Scientist: The target is the tyrosine-protein phosphatase domain of CDC14 from Candida albicans.

Target sequence: DFNVISKDFIAFASPQQSKRGGLNEPFQKVLEYFVENNVQLVVRLNSHLYDAKEFTKRNIKHIDMIFDDGTCPTLEYVQKFIGAAECIINKGGKIAVHCKAGLGRTGCLIGAHLIYTHGFTANECIAYMRMIRPGMVVGPQQHWLYLHHDDFRSWRHT

Starting minibinder sequence: SIEEKYLKEFKRLMKKPNSQEEAIKLINEILDSGNYSMSLLLKFLVIIDGSDNGSEDEKKSMAKIILKELKEMI

In silico complex, binder last:
């Protein structure tokens, strides 16, 4: 369960791994696709449902940027995400981002980066993401994007 | 500007019932012309998303055409 959002980003739902470390078919598909498609970084926004070594042993970097379900990230958190993403983008790689469902928290960070990179309005960003992956940006996160889109746009000049 | 004219015409079509074929024709004419910005295409998506006219399948059809091009640009 994943969607390619842009040349730079994939949004996906958290993989799940058995307590014994087994890979189910959805997780195997994600790993195969990411290896074949130059995904160089996975950003995990939720509590652990799988071992990050499944990505790192396949030479895909993995970072945790965990924050509460249904909440909005701090602006400092967004800046950290953008910095990490820009490193990968400059190398020609893709970034895959997930929370539990790959919708709310994931939409906040990918959305912020789209605004930062392309200067989209919040409306444009949300419409674009939702047309690709229905349900992206949940509840108060929509207002959060409106509230902060000028911040993200202004960062383009620094 | 030509994009302002396109935007006004698309808004008009999306408010008109049973105008999906005309709206798709306009989208394709714009894309065939090569005379469009990323901003114009995003504004079309916003209009489609906010429209009360047309079924979800009709909206998806229009969006698919635009998204194919946008994913190349973004």
């Amino acid at each position: 369960d994943f969607n390619v959002i842009s040349k730079d980003f994939i949004a996906f739902a958290s993989p799940q791994q058995s307590k014994r470390g087994g890979l189910n078919e959805p997780f195997q598909k994600v790993l195969e696709y990411f290896v074949e498609n130059n995904v160089q970084l996975v950003v995990r926004l939720n509590s652990h449902l799988y071992d990050a070594k499944e990505f790192t042993k396949r030479n895909i970097k993995h970072i945790d940027m965990i924050f509460d379900d249904g909440t909005c990230p701090t602006l400092e958190y967004v800046q950290k995400f953008i910095g990490a993403a820009e490193c990968i983008i400059n190398k020609g790689g893709k970034i895959a981002v997930h929370c539990k469902a790959g919708l709310g928290r994931t939409g906040c960070l990918i959305g912020a980066h789209l605004i930062y990179t392309h200067g989209f309005t919040a409306n444009e960003c949300i419409a674009y993401m939702r047309m690709i992956r229905p349900g992206m940006v949940v509840g108060p996160q929509q207002h959060w994007l409106y509230l902060h889109h000028d911040d993200f746009r202004s960062w383009r000049h620094t | 500007s030509i994009e302002e004219k396109y935007l006004k015409e698309f808004k008009r079509l999306m408010k008109k019932p049973n105008s999906q074929e005309e709206a798709i024709k306009l989208i394709n004419e714009i894309l065939d012309s090569g005379n469009y910005s990323m901003s114009l295409l995003l504004k079309f998506l916003v209009i489609i998303d906010g429209s009360d006219n047309g079924s979800e399948d009709e909206k998806k059809s229009m969006a698919k055409i635009i998204l194919k091009e946008l994913k190349e640009m973004i």

Colleague: All structures and effects on binding here are computed predictions, not measurements.

Scientist: The binder's Leu45, in helix 3, rests against the target's Tyr128. If Leu45→Phe were made, would binding suffer?

Colleague: Yes, binding is predicted to suffer, so leucine stays. The variant has no reliable bound pose, so a ring too bulky for this spot is only a guess.

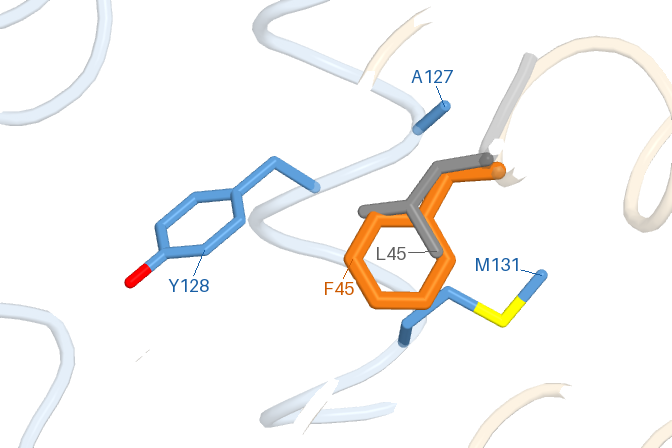
Leu45→Phe, with the old side chain in gray, the new one in orange, and target residues Ala127, Tyr128 and Met131 in blue. These views use one predicted model apiece and draw its polar contacts as dashes; the text counts only contacts that most of the models share.

Scientist: Met38, in the same helix, touches the target's His118 and Phe120. Would Met38→Arg compromise the binder's hold?

Colleague: Unlikely; the predicted hold tightens greatly, making this the best design so far. Arginine still lies against the target's Phe120 and hydrogen-bonds to the backbone of His118, which probably anchors this end of the helix. Elsewhere, binder Val46 gains contact with target Ala127, while binder Leu42 leaves target Tyr128 and binder Lys43 loses its salt bridge to target Glu124.

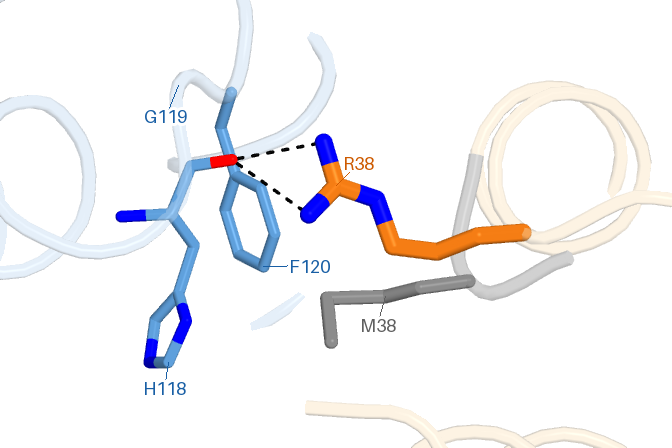
Met38→Arg beside target His118, Gly119 and Phe120.

Scientist: The binder's Val46, also in helix 3, sits against the target's Asn123, Glu124 and Ala127. Does Val46→Glu leave binding intact?

Colleague: No, it severely impairs predicted binding. No dependable pose emerges, but a longer, charged side chain may fit poorly where a compact hydrophobic one sits.

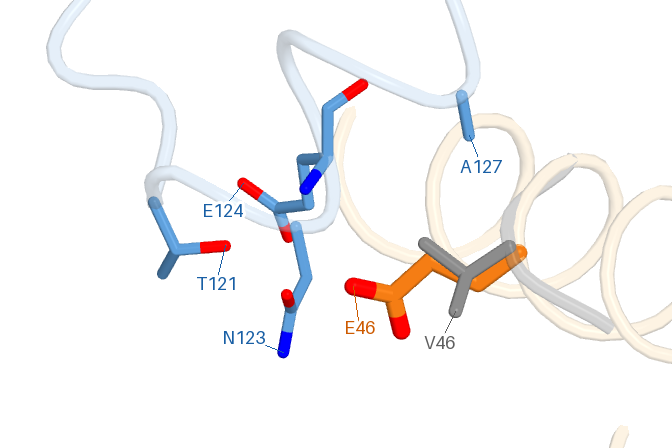
Val46→Glu with target Thr121, Asn123, Glu124 and Ala127.

Scientist: In binder helix 4, Leu70 contacts the target's Tyr128. Is the Leu70→Tyr variant expected to keep, gain or lose binding?

Colleague: It is expected to lose a great deal. Its placement on the target is uncertain, though I suspect there is too little room for a large ring.

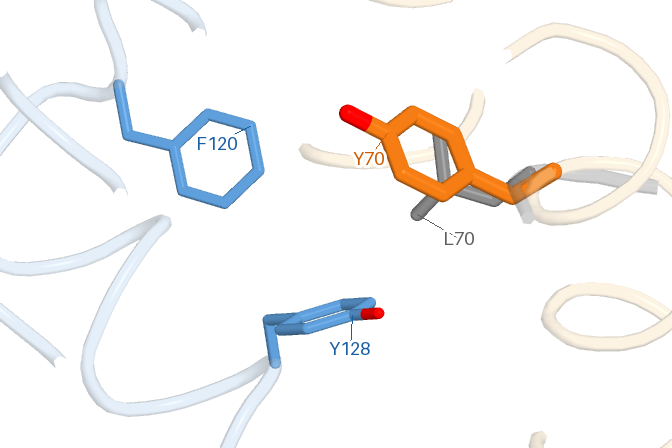
Leu70→Tyr near target Phe120 and Tyr128.

Scientist: Leu42, in binder helix 3, meets the target's Phe120 and Glu124. What is the net effect of Leu42→Ile?

Colleague: A large net loss in predicted binding. Isoleucine keeps both contacts and adds target Tyr128, and binder Arg38 gains a hydrogen bond to target His118. However, the binder's Val46 and Asp49 both lose target Ala127. Branching next to the backbone may change how the helix sits.

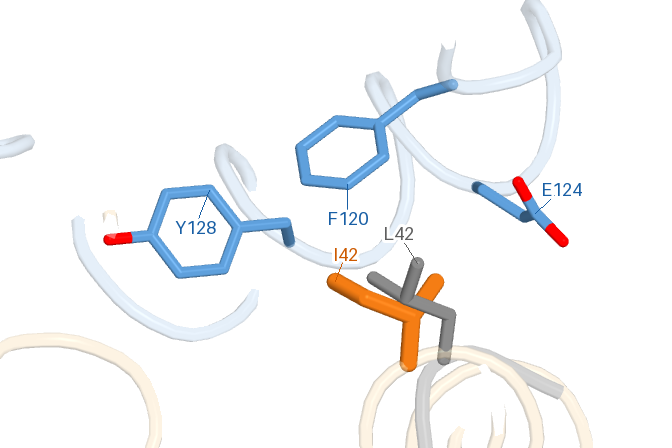
Leu42→Ile with target Phe120, Glu124 and Tyr128.

Scientist: The binder's Arg38 bonds to the target's His118 backbone and leans on Phe120. If it were swapped, Arg38→Leu, would binding suffer?

Colleague: Yes, modelled binding weakens. Leucine only grazes those residues, and binder Val46 loses target Ala127. The salt bridge from binder Lys43 to target Glu124 returns, but apparently cannot replace arginine's reach and hydrogen bond.

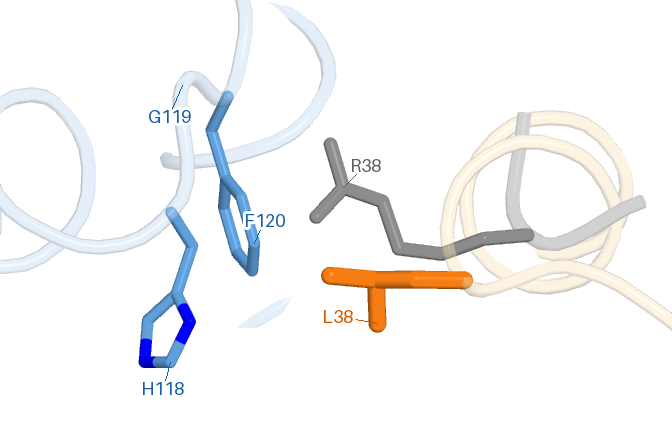
Arg38→Leu beside target His118, Gly119 and Phe120.

Scientist: Back at binder Leu45, against the target's Tyr128, would Leu45→Met compromise the hold?

Colleague: Yes, the predicted hold loosens. Methionine contacts the target's Met131 instead of Tyr128, suggesting that leucine's shape suits this spot better than a flexible, unbranched chain.

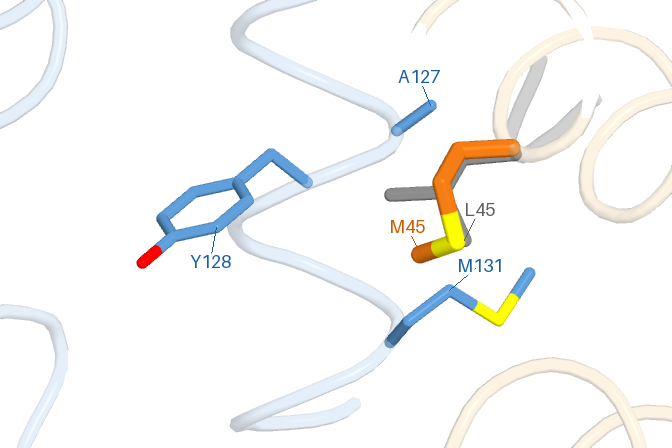
Leu45→Met with target Ala127, Tyr128 and Met131.

Scientist: Leu67, in binder helix 4, nestles among the target's Tyr128, Met131 and Ile132. Does Leu67→Phe leave binding intact?

Colleague: No, computed binding falls sharply. There is no trustworthy pose to inspect, but a rigid ring could overfill a space that leucine already fits.

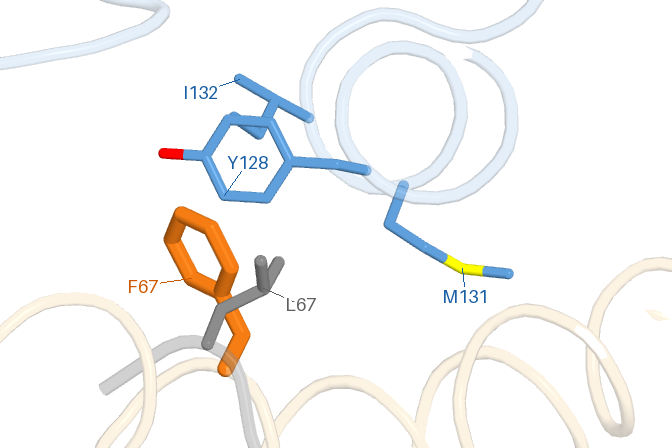
Leu67→Phe with target Tyr128, Met131 and Ile132.

Scientist: Binder Leu45 still touches target Tyr128. With Arg38 now in place, should Leu45→Phe keep, gain or lose binding?

Colleague: It is predicted to lose heavily. The ring reaches the target's Tyr128 and Met131, and binder Leu42 also meets that tyrosine. But the binder's Val46, Leu67 and Lys71 lose the target's Ala127, Met131 and Ile132, respectively. The extra bulk seems to disturb packing along both helices.

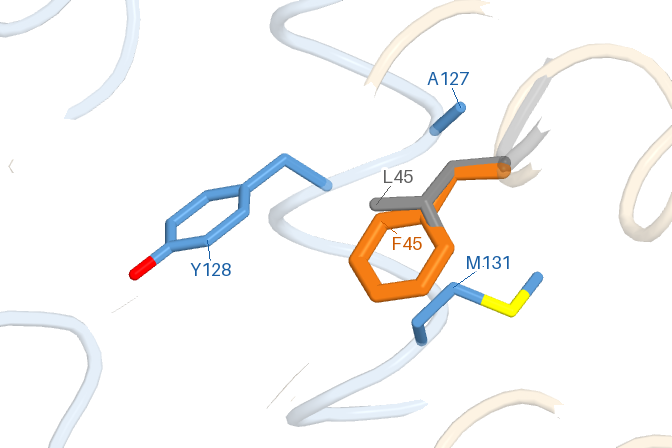
Leu45→Phe beside target Ala127, Tyr128 and Met131.

Scientist: What is the net effect of Val46→Gln, where the binder's valine meets the target's Asn123, Glu124 and Ala127?

Colleague: A large predicted loss. Glutamine retains the target's Asn123 and Ala127 but not Glu124, and binder Asp49 loses target Ala127. Since glutamine is neutral, length or polarity probably matters here, beyond charge alone.

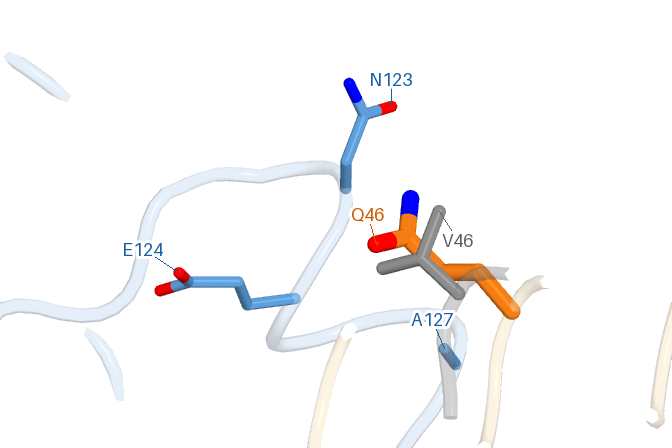
Val46→Gln with target Asn123, Glu124 and Ala127.

Scientist: Binder Leu70 lies against target Tyr128. If Leu70→Val were made, would binding suffer?

Colleague: No, predicted binding actually improves, and Val70 joins Arg38 in the best design so far. Valine touches the same tyrosine, so the contacts don't explain the gain. A preference for less bulk would fit both this variant and Leu70→Tyr.

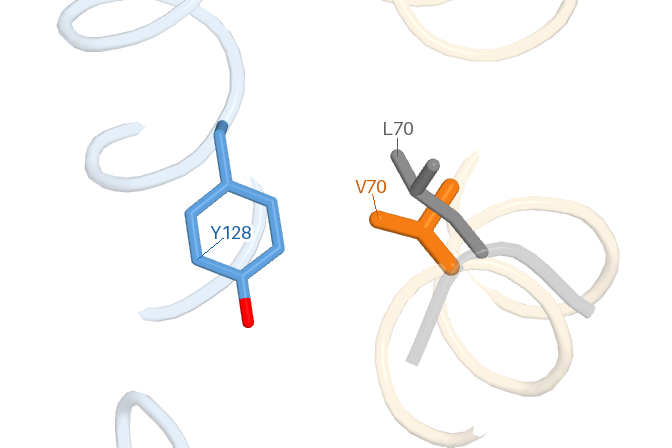
Leu70→Val beside target Tyr128.

Scientist: In that design, Val46 still contacts the target's Asn123, Glu124 and Ala127. Would Val46→Glu compromise the hold here?

Colleague: Yes, the modelled hold is far weaker. Glutamate touches the target's Asn123 and Ala127 but brings its negative charge close to Glu124, and binder Asp49 loses target Ala127. Repulsion probably adds to the poor fit of a longer polar side chain.

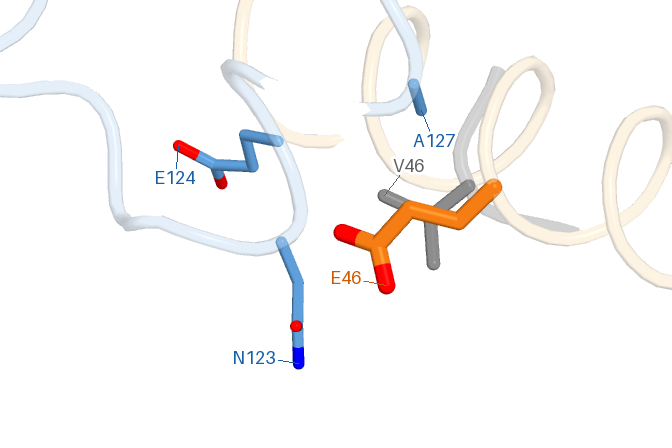
Val46→Glu near target Asn123, Glu124 and Ala127.

Scientist: Binder Arg38 now rests on the target's His118 and Phe120, keeping its backbone hydrogen bond. Does Arg38→Thr leave binding intact?

Colleague: No, it impairs predicted binding. Threonine merely brushes target Phe120 and seems too short to make that bond. Binder Asp49 also loses target Ala127. The binder regains its Lys43 salt bridge to target Glu124 and adds a hydrogen bond from its Ile74 backbone to target Lys7, but these apparently don't compensate.

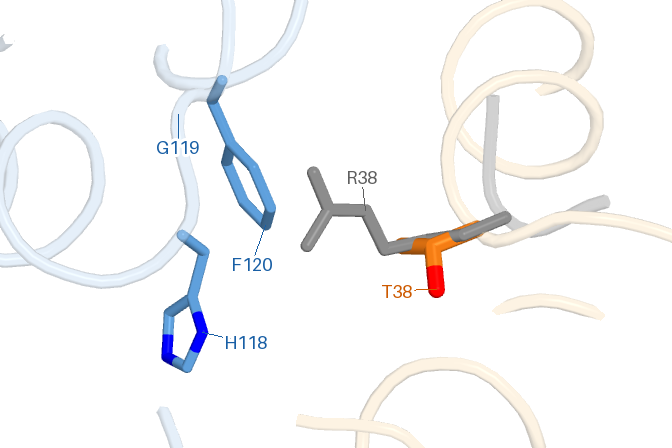
Arg38→Thr with target His118, Gly119 and Phe120.

Scientist: Lys60, in binder helix 4, has no consistent contact with the target. Is Lys60→Gln expected to keep, gain or lose binding?

Colleague: It is expected to gain, so Gln60 is carried forward. Glutamine only skims the target's Met131 and Pro134, but binder Asp49 now forms a salt bridge with target Arg130. Removing lysine's positive charge may make it easier for that pair to meet.

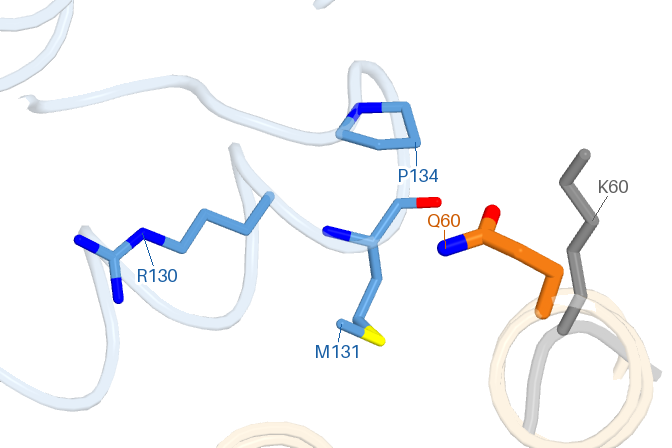
Lys60→Gln near target Arg130, Met131 and Pro134.

Scientist: Ile74, in the binder's terminal loop, touches the target's His118, Phe120 and Tyr128. What is the net effect of Ile74→Val?

Colleague: A net loss in computed binding. Valine keeps the same partners, and binder Leu42 gains target Tyr128, so the contacts offer no clear cause. The smaller side chain may cover this aromatic patch less fully.

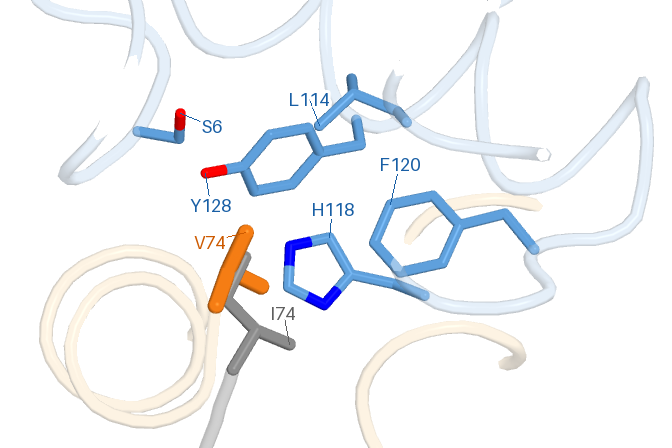
Ile74→Val with target Ser6, Leu114, His118, Phe120 and Tyr128.

Scientist: Asp49, in binder helix 3, contacts the target's Ala127 and Met131 and pairs with Arg130. If Asp49→Tyr were made, would binding suffer?

Colleague: Yes, it is predicted to suffer. Tyrosine lies against those same residues and hydrogen-bonds to target Arg130, but cannot form a salt bridge. Binder Ile48 loses target Met131, while binder Gln60 gains a hydrogen bond to that methionine's backbone. Losing the charge pair is the likely cost.

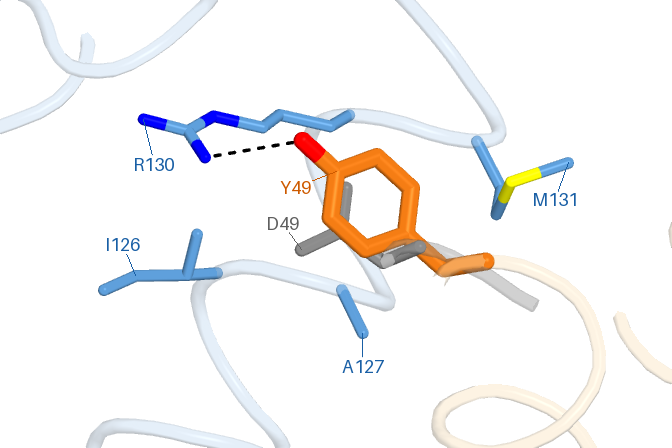
Asp49→Tyr with target Ile126, Ala127, Arg130 and Met131.

Scientist: Given binder Arg38's bond to the target's His118 backbone and its contact with Phe120, would Arg38→Trp compromise the hold?

Colleague: Yes, the predicted hold weakens greatly. Tryptophan touches both residues but lacks the hydrogen bond. The binder's Leu42 and Lys43 regain target Tyr128 and Glu124, yet its Val46 loses target Ala127 and its Asp49 loses the bridge to target Arg130. Bulk appears to be no substitute for arginine's polar tip.

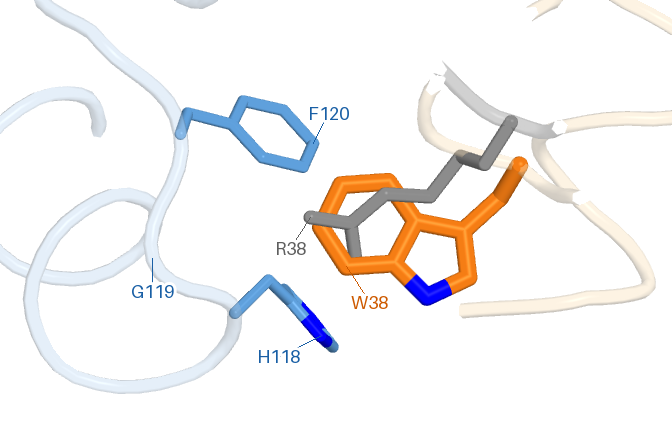
Arg38→Trp beside target His118, Gly119 and Phe120.

Scientist: In the best design so far, Asp49 still meets the target's Ala127 and Met131 and bridges to Arg130. Does Asp49→Glu leave binding intact?

Colleague: Yes, and it improves predicted binding, so the swap is kept. Glutamate preserves those contacts and the salt bridge, and also lies along target Arg130. Its extra methylene probably adds packing without giving up the charge.

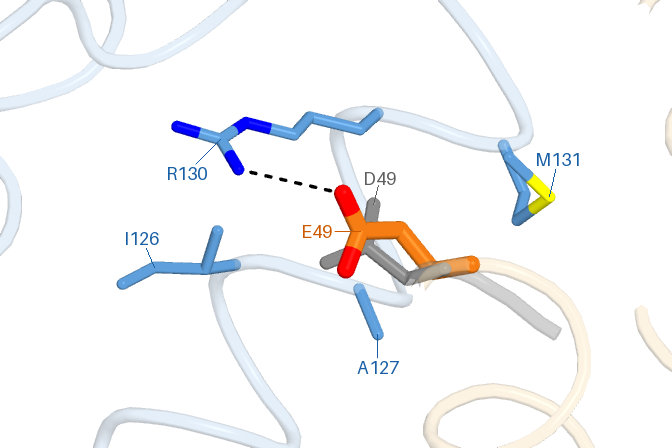
Asp49→Glu with target Ile126, Ala127, Arg130 and Met131.

Scientist: Which design is best overall?

Colleague: The one combining Met38→Arg, Asp49→Glu, Lys60→Gln and Leu70→Val. It is predicted to bind far better than the starting design, with a confidently modelled interface.

Final sequence: SIEEKYLKEFKRLMKKPNSQEEAIKLINEILDSGNYSRSLLLKFLVIIEGSDNGSEDEKQSMAKIILKEVKEMI

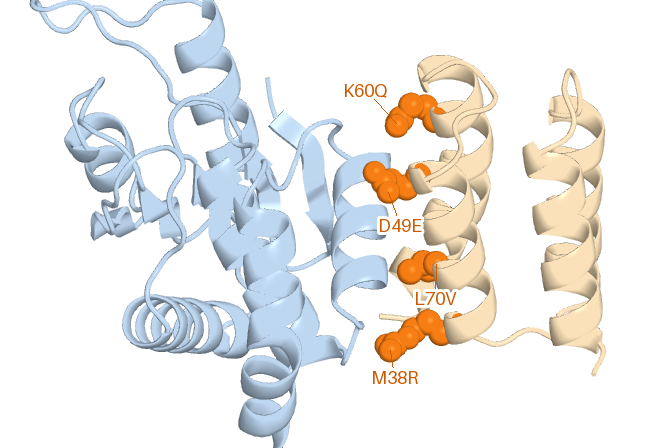
The whole final complex, with the target in pale blue, the binder in pale orange and the side chains that differ from the start as orange spheres.

Scientist: So what does this target want from a binder?

Colleague: The predictions favor a closely fitted hydrophobic core with a polar anchor on each side. One anchor is binder Arg38, hydrogen-bonded to the target's His118 backbone. The other is an acid at binder position 49, preferably glutamate, paired with target Arg130 and apparently helped by glutamine rather than lysine at binder position 60.

Between them, the binder's Leu42, Leu45, Val46, Leu67, Val70 and Ile74 cover the surface around the target's Phe120, Ala127, Tyr128, Met131 and Ile132. The binder's Ile48 and Ala63 also touch target Met131, and its Lys71 meets target Ile132 and bonds to the backbone of target Val4, though no variant tests these positions.

The predictions argue against aromatic rings at binder positions 38, 45, 49, 67 and 70, and against longer polar or acidic side chains at 46. Even mild swaps deserve care, since leucine is favored over isoleucine at 42 and over methionine at 45, and isoleucine over valine at 74. Above all, they favor keeping the anchors and the aliphatic fit over adding contacts that disturb them.